# An antibody Fv against a Comamonadaceae thioredoxin

A loop tryptophan, lying just ahead of the paired cysteines typical of thioredoxins, marks the site studied on this thioredoxin from Comamonadaceae. Beside it lie a cluster of acidic residues, a strand and several helices.

Target sequence: MSSNPSEASVLQVVCLCADWCHNCRAYQPLFESLQRQFDGAARFAWIDIEDESEVLADIEVENFPTLLLMRGPTPLFLGPVTPQPGVLVQLVQTALDGRLPALTAAAECALAVRVHDHLAQLQN

Starting Fv: VH: EVQLVESGGGLVQPGGSLRLSCAASGFTFSRKSMHWVRQAPGKGLEWVASIYISKDIKSYADSVKGRFTISADTSKNTAYLQMNSLRAEDTAVYYCARKGSGYSGRGFAYWGQGTLVTVSS VL: DIQMTQSPSSLSASVGDRVTITCRASQSVYDRLAWYQQKPGKAPKLLIYSASNLQSGVPSRFSGSRSGTDFTLTISSLQPEDFATYYCQQSFNVEKILYTFGQGTKVEIK

Structure prediction before any mutation:
């Protein structure tokens, strides 16, 4: 029933943002506090859509901040978010509770695979 | 391999102009940010200007705003710093730099060798 | 504007000593702080990013930490090759893209 907790069960919360974007710069402190709040329960990452554009390939992120929530290579959420603590805490908790069904669109799945592989490379 | 090579430094009189170049290789130039940092002789590091190339978004230190212009030419994989109305306090080694990969709070992981600009009568 | 105050301006230490350099921001910069090493005649080298993350290829004797607006670079056991000047650099500003370096700390081997 439950998967091995050391494998694809760890929730990853990934911010897709750009340094030139005012909203992204303003959002950074909230993302840091969210990371501290869920330390041990989820892993957090920040991908700059310009400096790490290879990961995005042909996906365009037009609204910021945008979150990608995934378990291993499986996407659970992809979209812009309201940068408010309560909304973000609820979203992450909903994902931890297993209440976000997997996304099935081909582009979102391909993005999640690329993000998963990219983050694995950063861990060496 | 990421490589950054500055050129165009030299001796110039106050009030003069100079254009520095930063030739880049080993990465996708058109989708990155590029940065200029300078260091006056015997002094510390000072950020000068940045460009986010795909959006042509530029930012400048107050000390150079209105006098310096950062730009990029993606057909040549080269960033530029046009320096006008030069002053003695602009004398420095000028570096171009690029941020590294990683999580938030990224630093400048790649630097060129620097090019010396001397502004004196 | 955010000011970065580094201390000490210089220090002398022996090989094997634990060395601590501090950098204080005039307001919160969160974890958006990097540390650099620079040797005479050379470009700076990134040591630490995001306050505490070790850059690839940097020896593990280097570490970074944060307490509020105070940031610390520590060299756990000073080596002869660590003679250099060290700079902190912040990268947090909501209203504009801005980077600020500390004034530097020169580390001399006794």
């Amino acid at each position: 029933m439950s998967s091995n907790p050391s494998e694809a069960s760890v929730l990853q919360v990934v911010c897709l943002c750009a340094d030139w974007c005012h909203n992204c710069r303003a959002y950074q402190p909230l993302f840091e506090s969210l990371q501290r709040q869920f330390d041990g329960a989820a892993r957090f990452a920040w991908i700059d859509i310009e400096d790490e554009s290879e990961v995005l390939a042909d996906i365009e992120v037009e609204n910021f901040p945008t979150l990608l929530l995934m378990r291993g290579p499986t996407p659970l959420f992809l979209g812009p978010v309201t940068p408010q603590p309560g909304v973000l805490v609820q979203l992450v908790q909903t994902a931890l509770d297993g209440r976000l069904p997997a996304l099935t669109a081909a582009a979102e799945c391909a993005l999640a695979v690329r993000v998963h592989d990219h983050l694995a490379q950063l861990q060496n | 391999e990421v490589q950054l090579v500055e050129s165009g430094g030299g001796l110039v009189q106050p009030g003069g102009s100079l254009r520095l170049s930063c030739a880049a290789s080993g990465f996708t130039f058109s989708r990155k940010s590029m940065h200029w940092v300078r260091q006056a002789p015997g002094k510390g590091l000072e950020w000068v200007a940045s460009i986010y190339i795909s959006k042509d978004i530029k930012s400048y230190a107050d000390s150079v705003k209105g006098r310096f212009t950062i730009s990029a030419d993606t057909s040549k994989n080269t960033a530029y710093l046009q320096m006008n109305s030069l002053r003695a306090e602009d004398t420095a080694v000028y570096y171009c730099a690029r941020k590294g990969s990683g999580y938030s709070g990224r630093g400048f992981a790649y630097w060129g060798q620097g090019t010396l600009v001397t502004v004196s009568s | 504007d955010i000011q970065m105050t580094q201390s000490p301006s210089s220090l002398s230490a022996s090989v094997g000593d634990r060395v601590t350099i501090t950098c204080r921001a005039s307001q919160s910069v969160y974890d958006r702080l990097a540390w650099y090493q620079q040797k005479p005649g050379k470009a700076p080298k990134l040591l630490i990013y995001s306050a505490s993350n070790l850059q690839s290829g940097v020896p593990s004797r280097f570490s970074g930490s944060r307490s509020g607006t105070d940031f610390t670079l520590t060299i756990s056991s000073l080596q002869p090759e660590d003679f250099a000047t060290y700079y902190c650099q912040q990268s947090f500003n909501v209203e504009k893209i801005l980077y600020t370096f500390g004034q530097g700390t020169k580390v001399e081997i006794k």

All structures and outcomes described here were computed, and none was measured. Binder residues carry HC or LC for the heavy or light chain and are numbered sequentially along each; residues without a prefix belong to the target. Each candidate was built on the running best, initially the starting Fv.

## The acidic loops and their surroundings

The first candidate, HC S33L/S54G/S104R, replaced serines that hydrogen-bonded to Asp51, Glu50 and Gln28, respectively. It was predicted to lose much of its affinity. No reliable pose emerged, possibly because these small polar sites tolerated neither added bulk nor the loss of their hydroxyls.

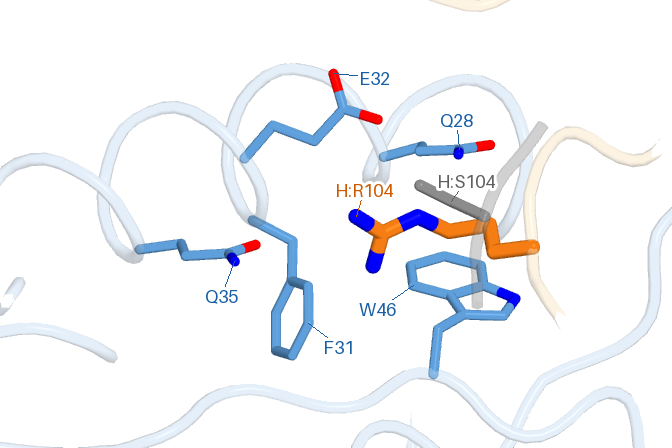
HC S104R near Gln28 and Trp46, with the old side chain gray, the new one orange and target residues blue. In every panel, a dashed line is a polar contact in that particular model; the text goes by what most predictions agree on, which may be fewer bonds.

HC S33K/I57E/S104T changed two of the same serines, along with HC Ile57, which rested against Trp20. Set against the running best, its computed binding was far inferior. It too could not be placed with confidence. Lysine may have been too long for its site, and glutamate was probably a poor partner for an indole ring.

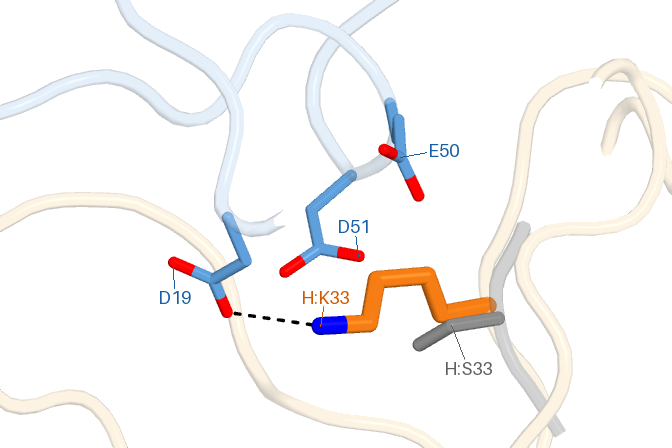
HC S33K near Asp19, Glu50 and Asp51.

HC K99R with LC V94I/E95D altered both third hypervariable loops. HC Lys99 had formed a salt bridge with Asp19, LC Val94 had contacted His22, Ala26 and, through its backbone, Arg25, and LC Glu95 had only grazed the target. The variant was predicted to bind better and became the running best. HC Arg99 bridged both Asp19 and Asp51, although HC Ser33 lost a hydrogen bond to the latter; LC Ile94 kept Arg25 and Ala26. The broad guanidinium group plausibly suited the clustered carboxylates, but its contribution was not isolated.

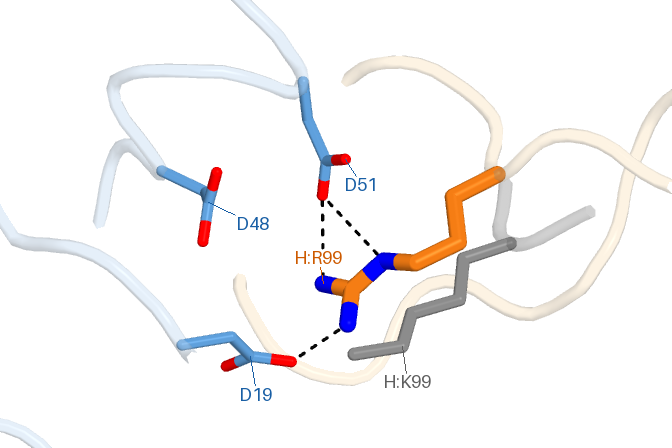
HC K99R among Asp19, Asp48 and Asp51.

HC T28V with LC F92W/Y99Q changed LC Phe92, which lay against Arg25 and Gln28, and two residues marginally touching Glu54 and Asp19. The combination hindered predicted binding. LC Trp92 scarcely reached its partners and the other two made no lasting contact, suggesting that the larger ring fitted the helix less well.

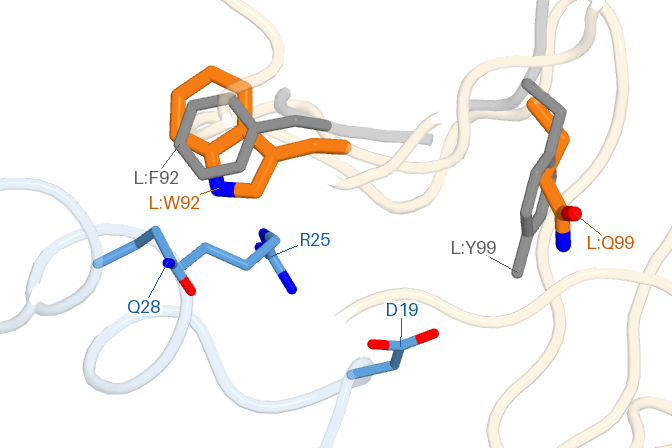
LC F92W/Y99Q near Asp19, Arg25 and Gln28.

HC S33G/R99S/S101K removed the arginine bridging Asp19 and Asp51, a serine bonded to Glu52 and another now just brushing Glu50. Predicted affinity fell sharply. No dependable pose was found, and a lysine at HC 101 apparently could not stand in for the charge at HC 99.

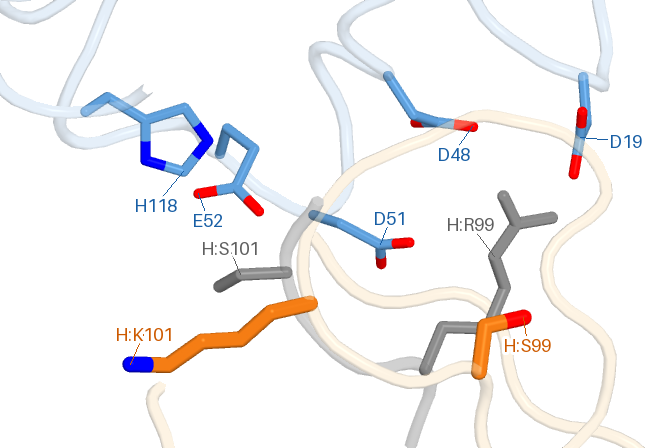
HC R99S/S101K near Asp19, Asp48, Asp51 and Glu52.

## The tryptophan, the strand and the C-terminal helix

HC I57F/Y103Q with LC D95Q changed the isoleucine on Trp20, a tyrosine contacting Ala45 and Gln123, and a peripheral aspartate. Its modelled binding was essentially indistinguishable from that of the running best, which was retained. HC Phe57 still covered Trp20 and HC Gln103 settled against Leu122, so both sites seemed to allow some variation.

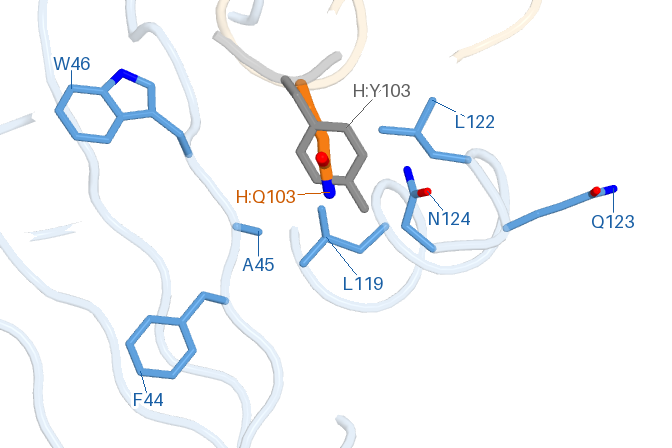
HC Y103Q near Ala45, Leu122 and Gln123.

In HC F27W/G102Y/R106T, the glycine had bonded to Glu52 through its backbone, the phenylalanine had skimmed Glu54, and the arginine had no stable contact. The variant was expected to bind far worse than the running best. HC Tyr102 lost the Glu52 bond and only brushed Trp46 and Leu122, while HC Lys32 released Glu50 and Ser53. A bulky replacement for glycine may have distorted the loop.

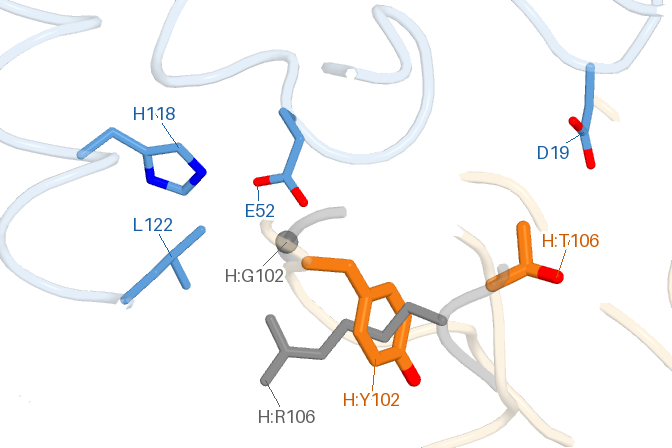
HC G102Y/R106T near Asp19, Glu52, His118 and Leu122.

HC R31K/Y52F with LC Y49L involved an arginine contacting Ser53 and the Ala57 backbone, a tyrosine against Asp19, Trp20 and Glu50, and a framework tyrosine just reaching Leu122. These changes helped predicted binding and were carried forward. The new HC residues kept the same partners and LC Leu49 made no stable contact, which explained little. Elsewhere, HC Arg106 took over a salt bridge to Asp19 from LC Arg32, and HC Tyr103 bonded to the Leu122 backbone.

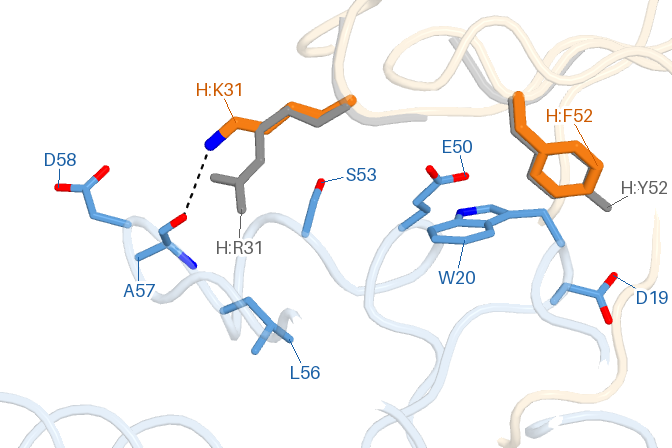
HC R31K/Y52F near Asp19, Trp20, Glu50, Ser53 and Ala57.

HC F52Y/R99K with LC I94V restored three starting residues. HC Phe52 had lain against Asp19, Trp20 and Glu50, HC Arg99 now bridged Asp19, Asp48 and Asp51, and LC Ile94 contacted His22, Arg25 and Ala26. The variant lost predicted affinity. LC Val94 preserved its contacts, but HC Tyr52 missed Glu50 and HC Lys99 missed Asp48, consistent with arginine spanning the cluster more fully.

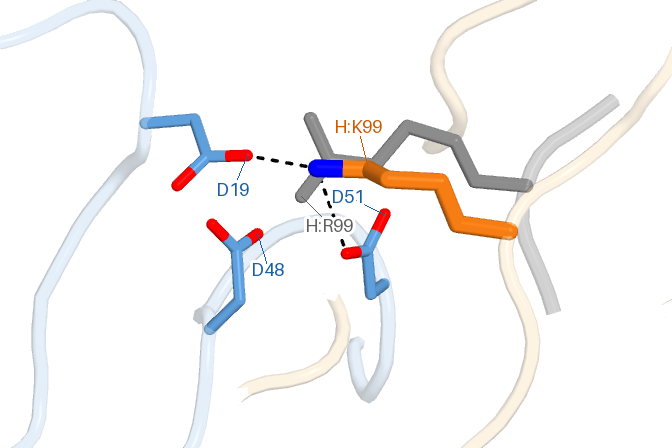
HC R99K among Asp19, Asp48 and Asp51.

## The light chain's helix and the HC third loop

HC S104D/R106N with LC F92L replaced a serine grazing Trp46, the arginine paired with Asp19, and the phenylalanine on Arg25 and Gln28. Computed binding was far inferior to that of the running best. HC Asp104 bonded to the Trp46 backbone, but HC Asn106 offered Asp19 only a hydrogen bond, and LC Leu92 lost Gln28. Shifting the loop toward negative charge beside an acidic surface was a likely cost.

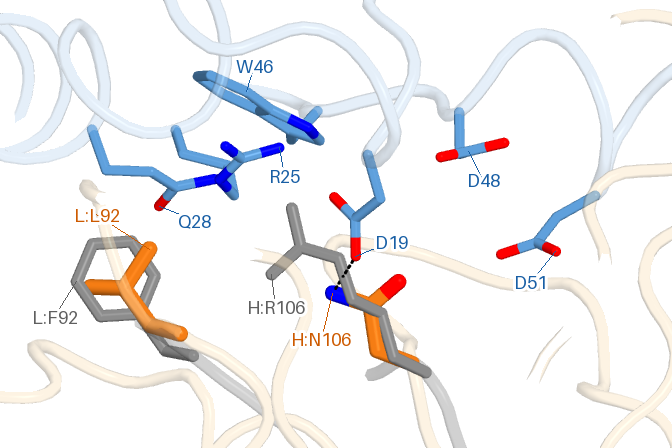
HC R106N and LC F92L near Asp19, Arg25 and Gln28.

HC I57F with LC I94L/D95T revisited the residue on Trp20, the isoleucine at His22, Arg25 and Ala26, and its weakly engaged neighbour. The variant was predicted to bind about equally well and was not adopted. HC Phe57 retained Trp20, LC Leu94 lay on Ala26 and Pro29, and LC Thr95 took over the backbone bond to Arg25, apparently an even exchange.

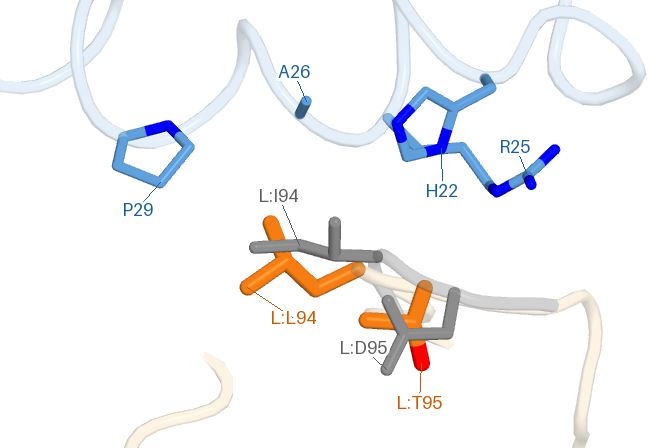
LC I94L/D95T beside His22, Arg25, Ala26 and Pro29.

HC S104N with LC Y30L/L49Y changed the serine near Trp46, a tyrosine on Pro29 and Glu32, and the uninvolved framework leucine. The combination helped modelled binding and became the running best. HC Asn104 hydrogen-bonded to the Trp46 backbone through both main chain and side chain, LC Leu30 added Gln28 to its partners, and LC Tyr49 again grazed Leu122. Asparagine may have secured the strand without the charge of aspartate, though the leucine could equally have contributed.

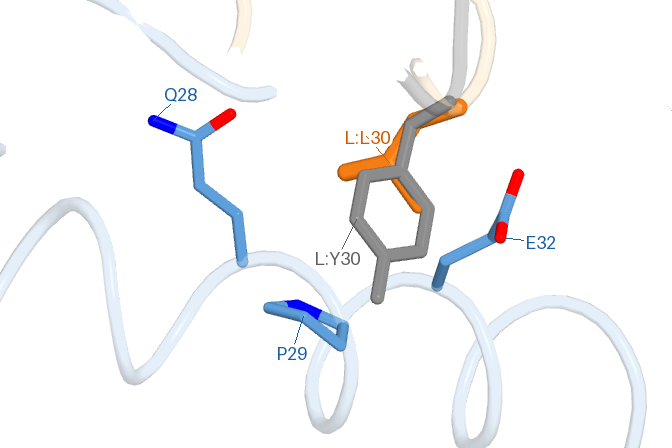
LC Y30L against Gln28, Pro29 and Glu32.

HC S54T with LC L30A/Y49F altered the serine bonded to Glu50, the leucine spanning Gln28, Pro29 and Glu32, and the tyrosine near Leu122. Predicted affinity declined. HC Thr54 lost the hydrogen bond, LC Phe49 made no lasting contact, and LC Ala30 hardly reached the helix, probably being too short to cover it.

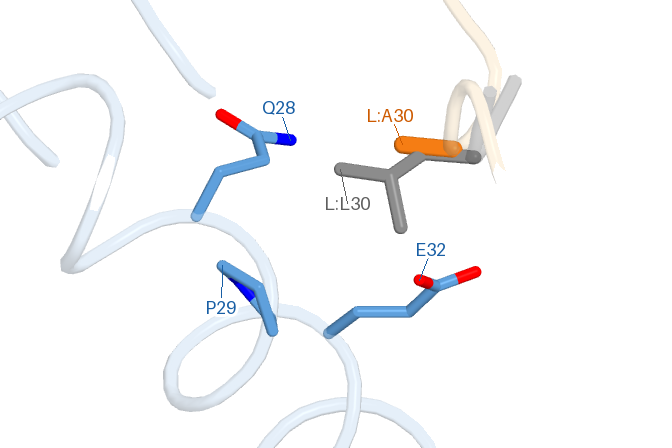
LC L30A beside Gln28, Pro29 and Glu32.

HC S101H with LC Y49F/N93L changed the serine bonded to Glu52, the same framework tyrosine, and an asparagine whose backbone bonded to Arg25. Computed binding was comparable to that of the running best, which stood. HC His101 kept Glu52 and added the Asp51 backbone, while LC Leu93 met Asp19, Arg25 and Gln28. These gains may have been offset as LC Leu30 and LC Phe92 left Pro29, and LC Ile97 left Trp20.

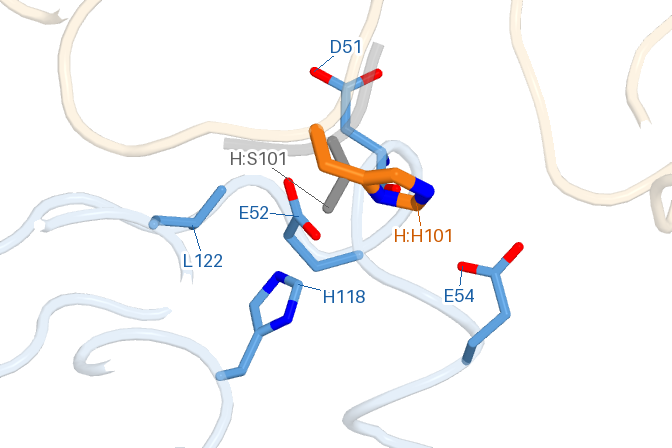
HC S101H near Asp51, Glu52 and His118.

HC S101D/G102D with LC D95T replaced the serine bonded to Glu52, the glycine whose backbone bonded to Glu52 and His118, and the peripheral aspartate. The variant was predicted to bind far worse. No credible pose was obtained, most plausibly because the new carboxylates were repelled by Asp51 and Glu52.

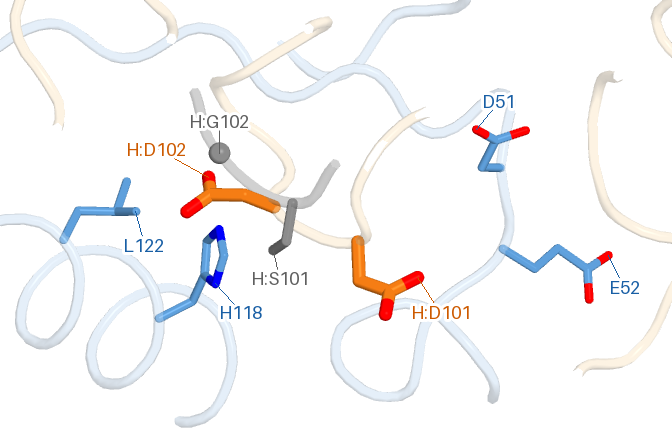
HC S101D/G102D near Asp51, Glu52 and His118.

HC F52I/R99I/R106N removed the ring on Asp19 and Trp20 and both arginines engaging Asp19 and Asp51. This severely hindered predicted binding. The model gave no trustworthy pose, presumably because the aspartate cluster had lost its countercharges.

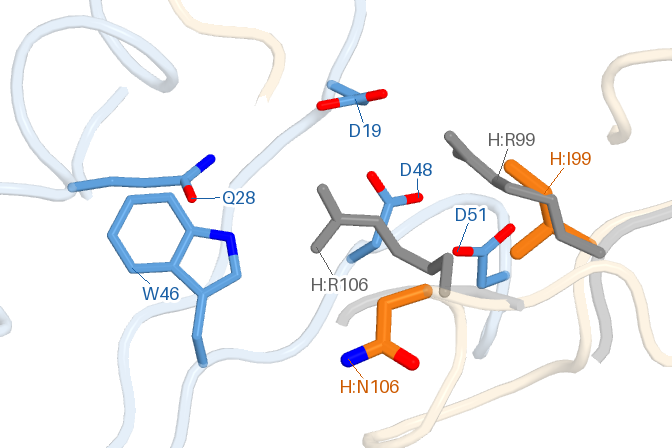
HC R99I/R106N, laid onto the earlier design's pose, near Asp19, Asp48 and Asp51.

## The interface as a whole

The best design overall arose from HC S104N with LC Y30L/L49Y. It differed from the start by HC R31K/Y52F/K99R/S104N and LC Y30L/V94I/E95D, and was predicted to bind far better, with a confidently modelled interface.

Final Fv: VH: EVQLVESGGGLVQPGGSLRLSCAASGFTFSKKSMHWVRQAPGKGLEWVASIFISKDIKSYADSVKGRFTISADTSKNTAYLQMNSLRAEDTAVYYCARRGSGYNGRGFAYWGQGTLVTVSS VL: DIQMTQSPSSLSASVGDRVTITCRASQSVLDRLAWYQQKPGKAPKLLIYSASNLQSGVPSRFSGSRSGTDFTLTISSLQPEDFATYYCQQSFNIDKILYTFGQGTKVEIK

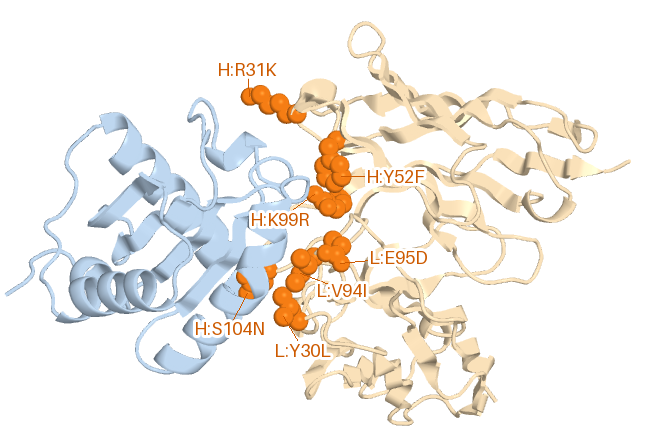
The whole final complex, with the target pale blue, the binder pale orange and side chains differing from the start as orange spheres.

Because changes were made in groups, preferences at single positions remained inferences. The predictions favored arginines at HC 99 and HC 106 facing the Asp19, Asp48 and Asp51 cluster, with HC Lys32 at Glu54. Around them, they favored serine at HC 54 for Glu50, a neutral hydrogen-bond donor at HC 101 for Glu52, glycine at HC 102, and asparagine at HC 104 for the Trp46 backbone. Trp20 was best served by phenylalanine at HC 52 and a hydrophobic residue at HC 57, and the helix from His22 to Glu32 by leucine at LC 30, phenylalanine at LC 92 and a branched aliphatic residue at LC 94. The predictions argued against acidic residues in the HC third loop, removal of its arginines, bulk at HC 33 or HC 102, and shortening of LC 30.